User: The target is a host attachment protein from Alphaproteobacteria, possibly just one domain of it: MAVDRLKYKDWIVATDGGRALILRNDGTTAQPKLTMLRKHDQNVPPTRDLGTDKPGRTHSGMGPGRAAIEPTDLHQQAEDRLMKEVADALAEDLRLRKFSTLIVAAAPTSLGALRKAMSDELRKTVAAEVPKNFTGMDIATLGDALSQALEAA

The starting design is a 91-residue minibinder: MKSEIERLVKSEEERDLLEDLAEDVAFGLANPDDKGVQAELSDHFLETLKELAKDAKSPELRAIYEAFKKIRKEKPEEAFEEAYEVVVKPQ

This is the structural model for those sequences.
């Protein structure tokens, strides 16, 4: 099912990988009006590698190249956990029949992670994927911006 | 005094769907000359009514749903006024 516009009562998940906004359009396609239903945040700082030692302790097992990769690995793991949390919550919302149509707005890497976390039934509700990060916009502006992105696709 | 549909609804989940129907009616009646609003909200109204009839397992609600499918096809400009009579107006 392909959607080129944001319809009345469509749900939206907008994420930047560090948090996700779950929104619903309570306006029409011509005049969208997004309502925030909830937020999901990741707030899991790196713990053991940052707090265990100064450079050089177990450094041979965490050499400079490995250490430089480790914070990136921890961010990816945290993003994957958040995307799984979001997908599981949305699957429960779908089981409770709270929505029929889902629009996903996320940067390409987050979009891929979210898609992989989705159940087959949830994935079937996704009418459009917009590969842009909208989480920095205020909600009053986001509806129009998302509608324009959908129409351009 | 309850509306026609309200008399057929029993669970809280069904009442939630009834509130959704009433919201659609109010929005549609507030915008009678906006063809986009009329079409878009009529679609949502019918989907919600179908869901309510299925949840309640009610032949009466199913008959009401079928009647509104016809109204939307034959006299779409009267759909939300007729829906008001059934969803909102007390019997």
């Amino acid at each position: 099912m392909a959607v080129d516009r944001l319809k009345y009562k469509d749900w939206i998940v907008a994420t930047d990988g560090g948090r996700a906004l779950i929104l619903r359009n309570d306006g029409t396609t011509a005049q969208p009006k997004l309502t925030m239903l909830r937020k999901h945040d990741q707030n899991v700082p790196p713990t053991r590698d940052l707090g265990t030692d100064k450079p050089g302790r177990t450094h041979s097992g965490m050499g400079p190249g490995r250490a430089a990769i480790e914070p990136t690995d921890l961010h990816q793991q945290a993003e994957d956990r958040l995307m799984k949390e979001v997908a599981d919550a949305l699957a429960e919302d779908l089981r409770l029949r709270k929505f029929s149509t889902l629009i996903v707005a996320a940067a390409p890497t987050s979009l891929g992670a979210l898609r992989k976390a989705m159940s087959d039934e949830l994935r079937k509700t996704v009418a459009a994927e917009v590969p842009k990060n909208f989480t920095g916009m205020d909600i009053a502006t986001l509806g129009d911006a998302l509608s324009q992105a959908l129409e351009a696709a | 005094m309850k509306s026609e549909i309200e008399r057929l609804v029993k669970s809280e989940e069904e009442r939630d769907l009834l509130e959704d129907l009433a919201e659609d009616v109010a929005f549609g009646l507030a915008n009678p000359d906006d063809k986009g609003v009329q079409a878009e909200l009529s679609d949502h109204f019918l989907e919600t009514l179908k869901e309510l009839a299925k949840d309640a397992k009610s032949p009466e609600l199913r008959a009401i749903y079928e009647a509104f499918k016809k109204i939307r096809k034959e006299k779409p400009e009267e759909a939300f006024e007729e829906a008001y009579e059934v969803v909102v107006k007390p019997q």

Where do they meet?

Advisor: The binder's second and third helices face the target's Tyr8, Thr28, Thr29 and Arg97, all in loops, and Lys9, on a strand. All structures and outcomes here are computed predictions about that interface, not measurements. Each step is compared with the reference, the best design so far.

User: In the binder's third helix, Glu40 hydrogen-bonds to target Thr29 and the backbone of Tyr8 and Thr29, and touches Thr28. Binder Glu51 lies against target Arg97 in a salt bridge. After E40M and E51R, is binding more or less avid?

Advisor: Much less avid, the prediction suggests. No reliable bound arrangement emerges. Methionine cannot reproduce those hydrogen bonds and arginine may repel Arg97, so either substitution could be responsible.

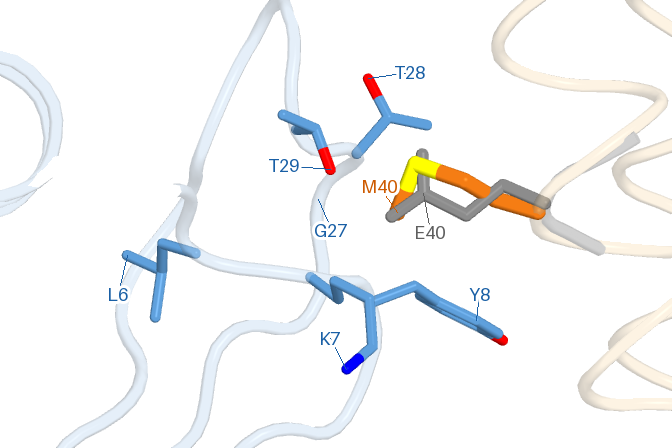
E40M overlaid on the reference pose, with the old side chain gray, the new one orange, and target residues including Tyr8, Thr28 and Thr29 blue. These views use one predicted model apiece and draw its polar contacts as dashes; the description keeps to bonds found in a majority of the models.

User: Binder Asp55, a turn beyond Glu51, also forms a salt bridge with target Arg97. What do E51D and D55Y do to complex formation?

Advisor: It is predicted to be strongly disfavoured, leaving the binder's placement uncertain. Shortening one acid and removing the other plausibly loosens the hold on Arg97.

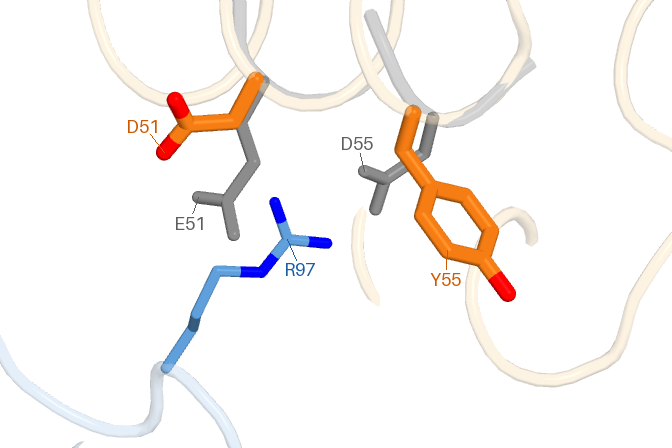
E51D and D55Y overlaid on the reference pose beside target Arg97.

User: E40D shortens the binder's hydrogen-bonding glutamate, and D43K changes a third-helix neighbour with no lasting target contact. Is binding up, down or flat?

Advisor: Far down in the prediction, with no trustworthy docking. Aspartate may fall short of the target backbone, though the added positive charge could also matter.

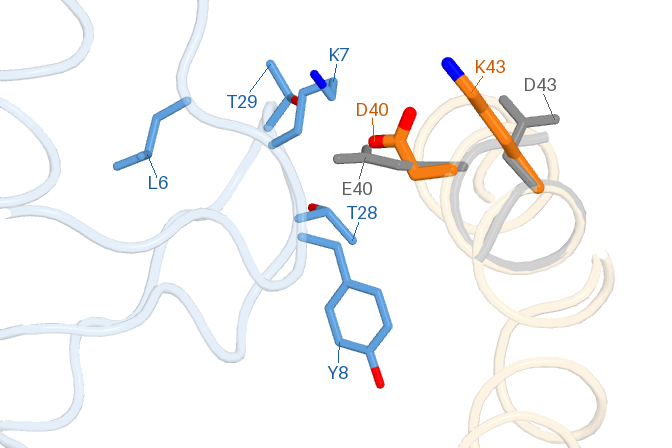
E40D and D43K on the reference pose, with target Tyr8, Thr28 and Thr29.

User: Next to Glu40, binder Leu41 rests against target Tyr8. Tell me plainly whether E40R with L41Y helps or harms.

Advisor: It harms predicted binding greatly, and the new contacts cannot be assigned. Both side chains grow, which may crowd the target loops, and arginine cannot accept hydrogen bonds as glutamate does.

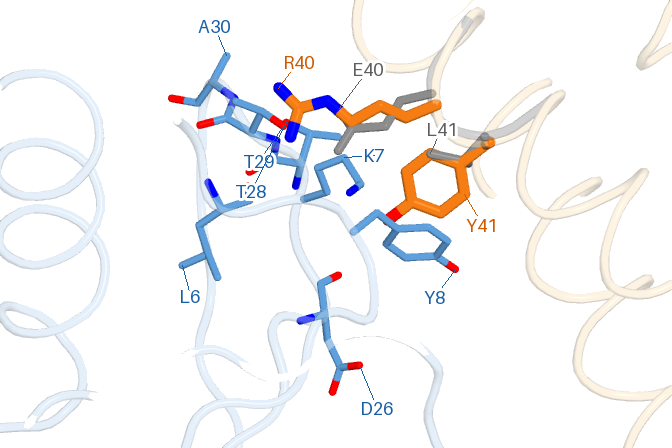
E40R and L41Y on the reference pose, near target Tyr8, Asp26, Thr28 and Thr29.

User: Glu23, in the binder's second helix, forms a salt bridge with target Lys9. His44, in its third, touches target Tyr8 and Lys9. What is expected of E23R with H44I?

Advisor: Binding is likely much impaired relative to the reference, with no dependable complex. Arginine puts a like charge near Lys9, while isoleucine removes a polar ring that may suit Tyr8.

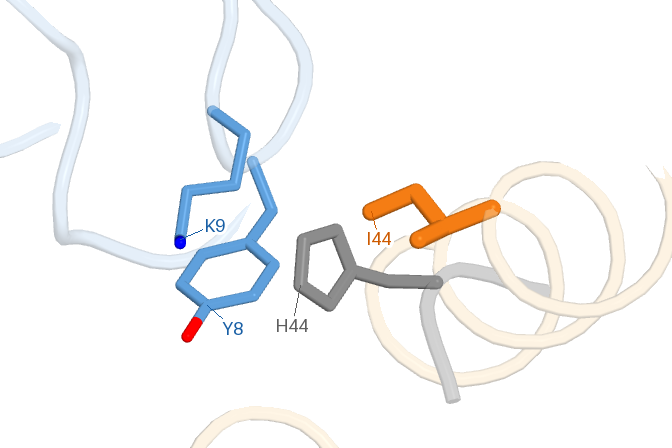
H44I with target Tyr8 and Lys9.

User: Quick check on E23Q and H44D, at those same positions facing target Lys9: gain, loss or wash?

Advisor: A large predicted loss, with the binding geometry unresolved. An acid at 44 apparently cannot make up for losing both the Glu23 charge and the histidine ring.

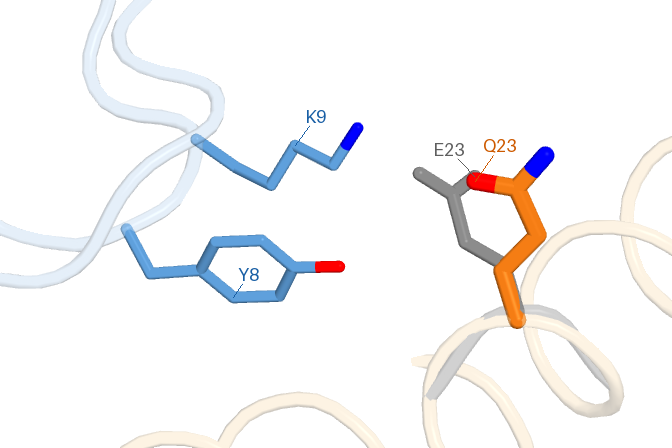
E23Q on the reference pose, with target Tyr8 and Lys9.

User: Does L41Y alone, replacing the leucine against target Tyr8, make binding more or less avid?

Advisor: Far less avid, as modelled. The binder finds no convincing position even with Glu40 intact. The space beside Tyr8 probably suits a compact aliphatic group better than a bulky, polar-tipped ring.

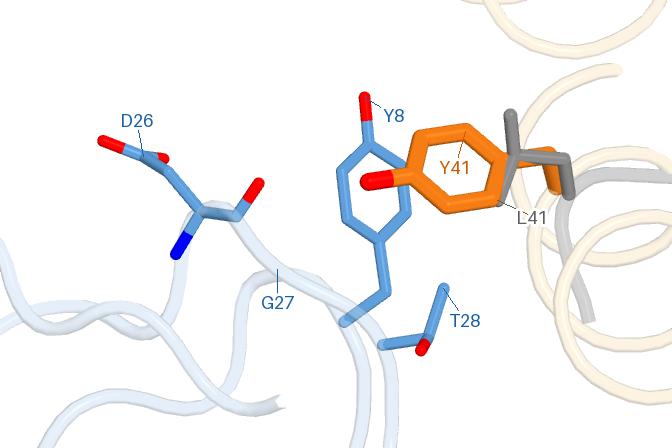
L41Y on the reference pose, among target Tyr8, Asp26, Gly27 and Thr28.

User: Binder Asp24, in the second helix, hydrogen-bonds to target Tyr8. Predict the effect of D24N on complex formation.

Advisor: It is predicted to be heavily disfavoured, and no clear interface remains to inspect. Asparagine is similar in size but a weaker hydrogen-bond acceptor, so it may weaken that link without offering useful packing in exchange.

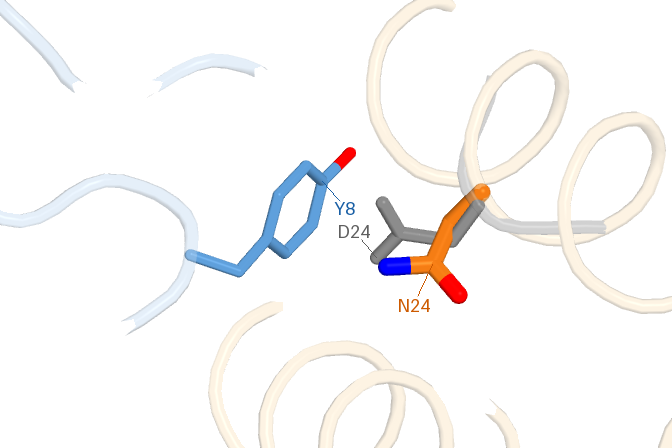
D24N on the reference pose beside target Tyr8.

User: E23K and H44N replace the binder's salt bridge to target Lys9 and its ring against Tyr8. Up, down or flat?

Advisor: Sharply down, by the prediction, without a settled binding mode. Repulsion between the lysines and reduced packing at 44 are both plausible causes.

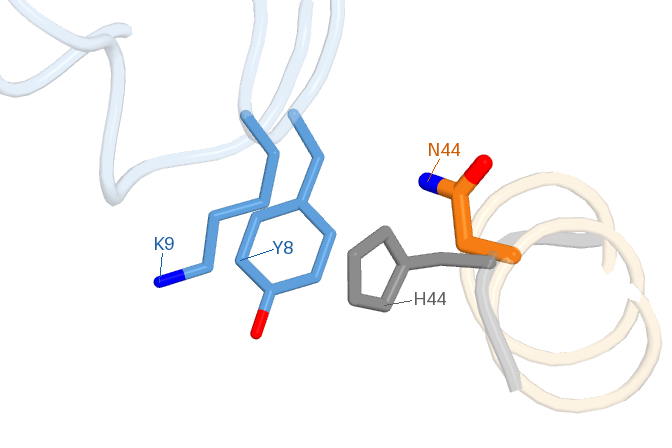
H44N on the reference pose, with target Tyr8 and Lys9.

User: Arg62, in the binder's fourth helix, makes no persistent target contact. Does R62K help or harm?

Advisor: Neither, really, in the prediction. Lys62 also stays clear of the target, although binder Glu40 picks up packing against target Thr29. Keeping the charge at a site outside the interface probably changes little. The substitution is not carried forward.

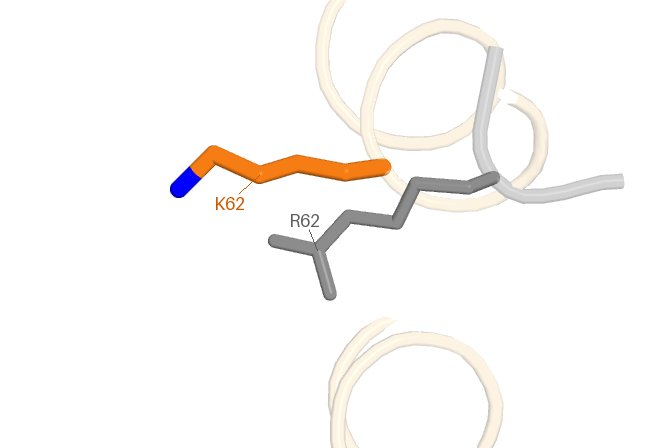
R62K, with no target residue near enough to draw.

User: What is expected when E40D and E51I alter both the hydrogen bonds to the target loops and a salt bridge to target Arg97?

Advisor: Likely severe impairment relative to the reference, with no credible placement. Both variants containing Asp40 fare badly, which fits a need for glutamate's reach, but neither isolates it.

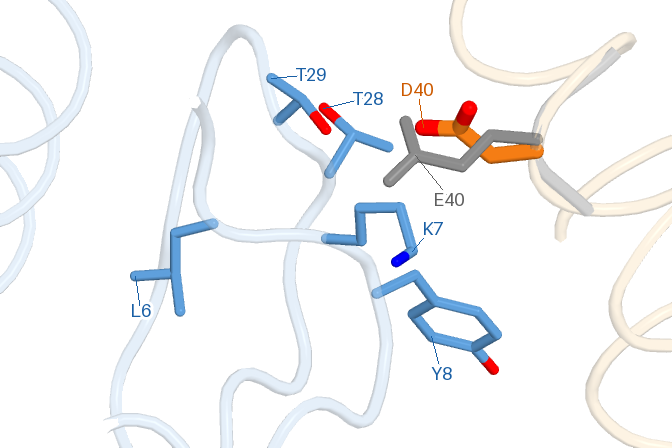
E40D on the reference pose, near target Tyr8, Thr28 and Thr29.

User: L41F and H44E change two binder residues that lean on target Tyr8. Gain, loss or wash?

Advisor: A heavy computed loss, leaving the contacts undetermined. Phenylalanine may crowd position 41, as suspected for tyrosine, but losing the histidine could matter as much.

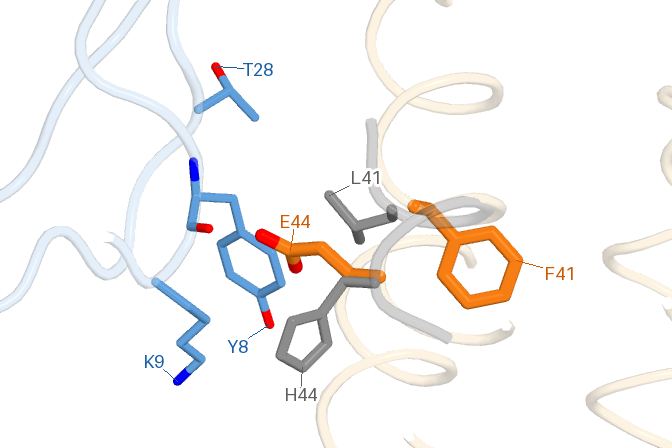
L41F and H44E on the reference pose, with target Tyr8, Lys9 and Thr28.

User: E51I alone replaces the glutamate paired with target Arg97. More or less avid?

Advisor: Less avid, it seems, though the predicted drop is milder than with E40D included. The docking is again uncertain. Isoleucine cannot form the salt bridge, which suggests that the charge at 51 is useful.

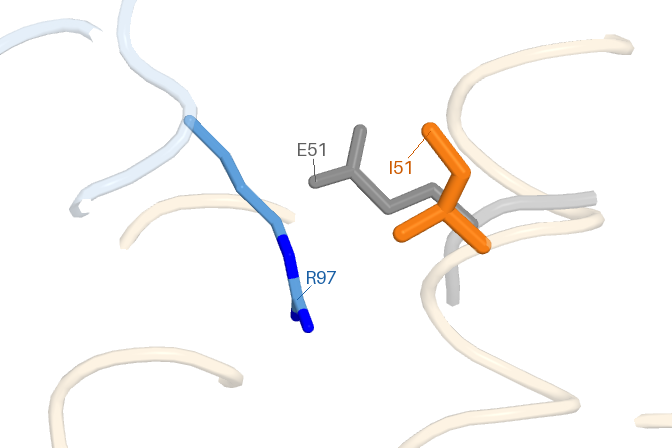
E51I beside target Arg97.

User: Binder His44 touches target Tyr8 and Lys9, while Glu51 holds Arg97. How do H44E and E51Y affect complex formation?

Advisor: It is predicted to be strongly disfavoured, with no well-defined complex. Disturbing two parts of the site together may outweigh any attraction between Glu44 and Lys9.

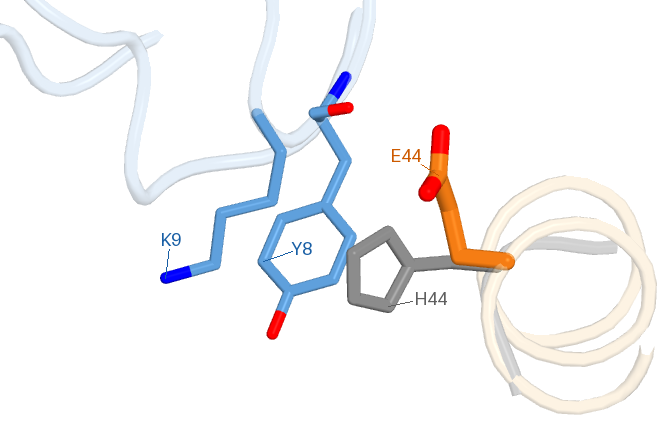
H44E on the reference pose, with target Tyr8 and Lys9.

User: D24T replaces the aspartate hydrogen-bonded to target Tyr8, and D55V the one bridging to target Arg97. Up, down or flat?

Advisor: Up, by a large predicted margin, and this variant becomes the reference. Thr24 now nestles against Tyr8 and Val55 against Arg97. Binder Glu13 also gains packing and a salt bridge with Arg97.

Small branched side chains may suit the tyrosine ring and arginine's hydrocarbon stem, while Glu51 still supplies a countercharge. Neither substitution can be credited alone. A charge at 24 is evidently dispensable in this pairing, so asparagine's problem may involve shape: threonine offers a methyl group as well as a hydroxyl.

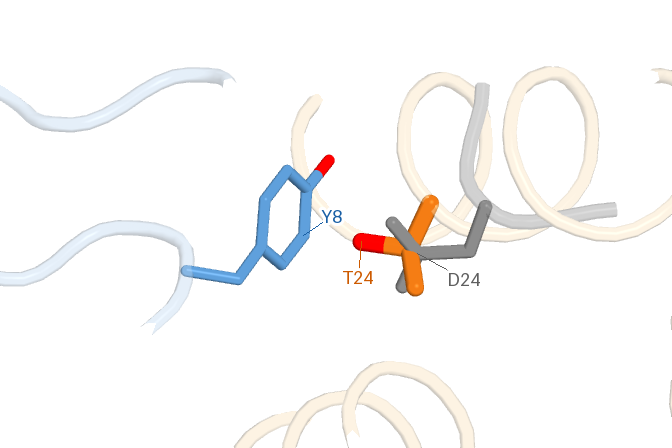
D24T beside target Tyr8.

User: Asp16, in the binder's second helix, has no stable target contact. With Thr24 and Val55 in place, does D16I help or harm?

Advisor: It helps predicted binding greatly and is kept in the new reference. Ile16 lies against target Lys98. Binder Glu12 now touches target Leu96 and binder Leu17 touches Arg97, although Glu13 loses its salt bridge to Arg97.

Isoleucine probably covers the nonpolar part of the lysine and helps this stretch of helix settle against the target. Removing aspartate, a poor helix former, may contribute too.

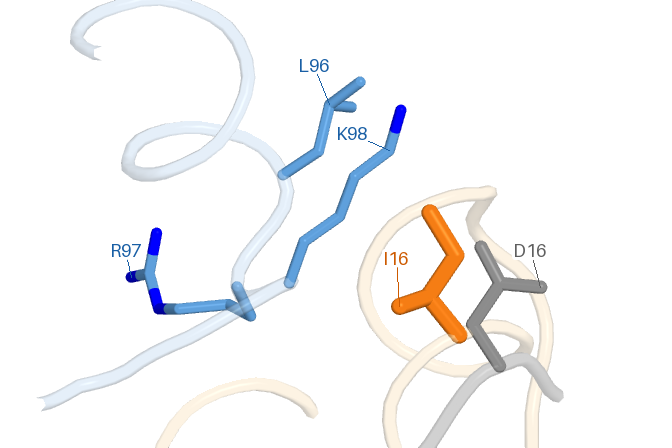
D16I with target Leu96, Arg97 and Lys98.

User: In that same helix, binder Glu13 now rests against target Leu96 and Arg97. What is the expected outcome of E13K?

Advisor: Likely comparable to the reference, so Glu13 stays. Lys13 touches both residues despite bringing a like charge close to Arg97. This position may depend more on a long side chain's packing than on its charge.

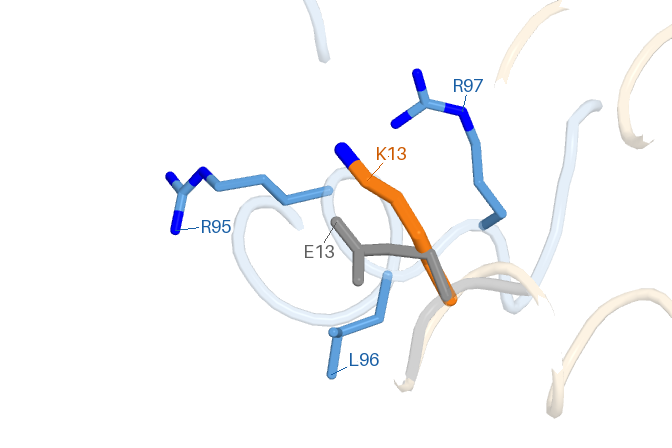
E13K with target Arg95, Leu96 and Arg97.

User: Which design ranks best overall?

Advisor: The one carrying D16I, D24T and D55V, which ranks far above the start and has a confidently predicted interface: MKSEIERLVKSEEERILLEDLAETVAFGLANPDDKGVQAELSDHFLETLKELAKVAKSPELRAIYEAFKKIRKEKPEEAFEEAYEVVVKPQ

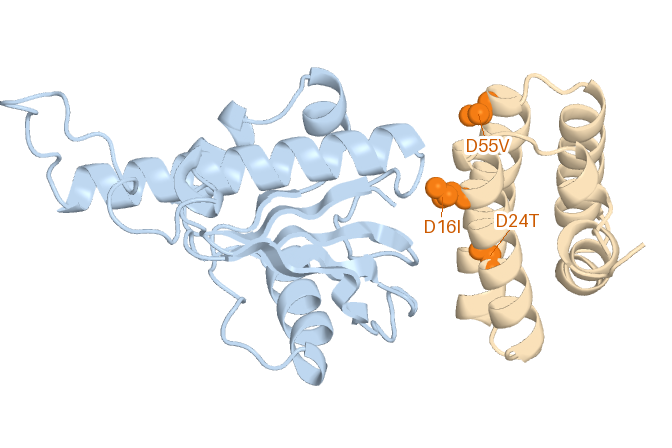
The whole final complex, with the target pale blue, the binder pale orange and the side chains that differ from the start as orange spheres.

User: What does this target want from a binder?

Advisor: The predictions favour a close fit around target Tyr8, supplied by binder Thr24, Phe27, Glu40, Leu41 and His44. In the final model, Thr24 both touches and hydrogen-bonds to Tyr8, and the Phe27 ring also covers target Gly27 and Thr28, though no step varies it. A long acid at 40 reaches the backbone of Tyr8 and Thr29, while an acid at 23 pairs with target Lys9, which binder Asp20 and His44 also touch. The case for keeping Glu23, Glu40 and His44 rests on their contacts and on paired substitutions.

Along target Leu96, Arg97 and Lys98, the predictions favour nonpolar packing from binder Ile16 and Leu17, plus a salt bridge from Glu51. Position 13 tolerates glutamate or lysine. Val55 accompanies Thr24 but has no steady contact in the final model, so its own contribution is uncertain.

They argue against tyrosine at 41, asparagine at 24 and isoleucine at 51, and less directly against positive charges at 23, 40 and 51 or a shorter acid at 40. Although the site is rich in lysine and arginine, it appears to prefer a few well-placed acids with close packing around them to a uniformly acidic face.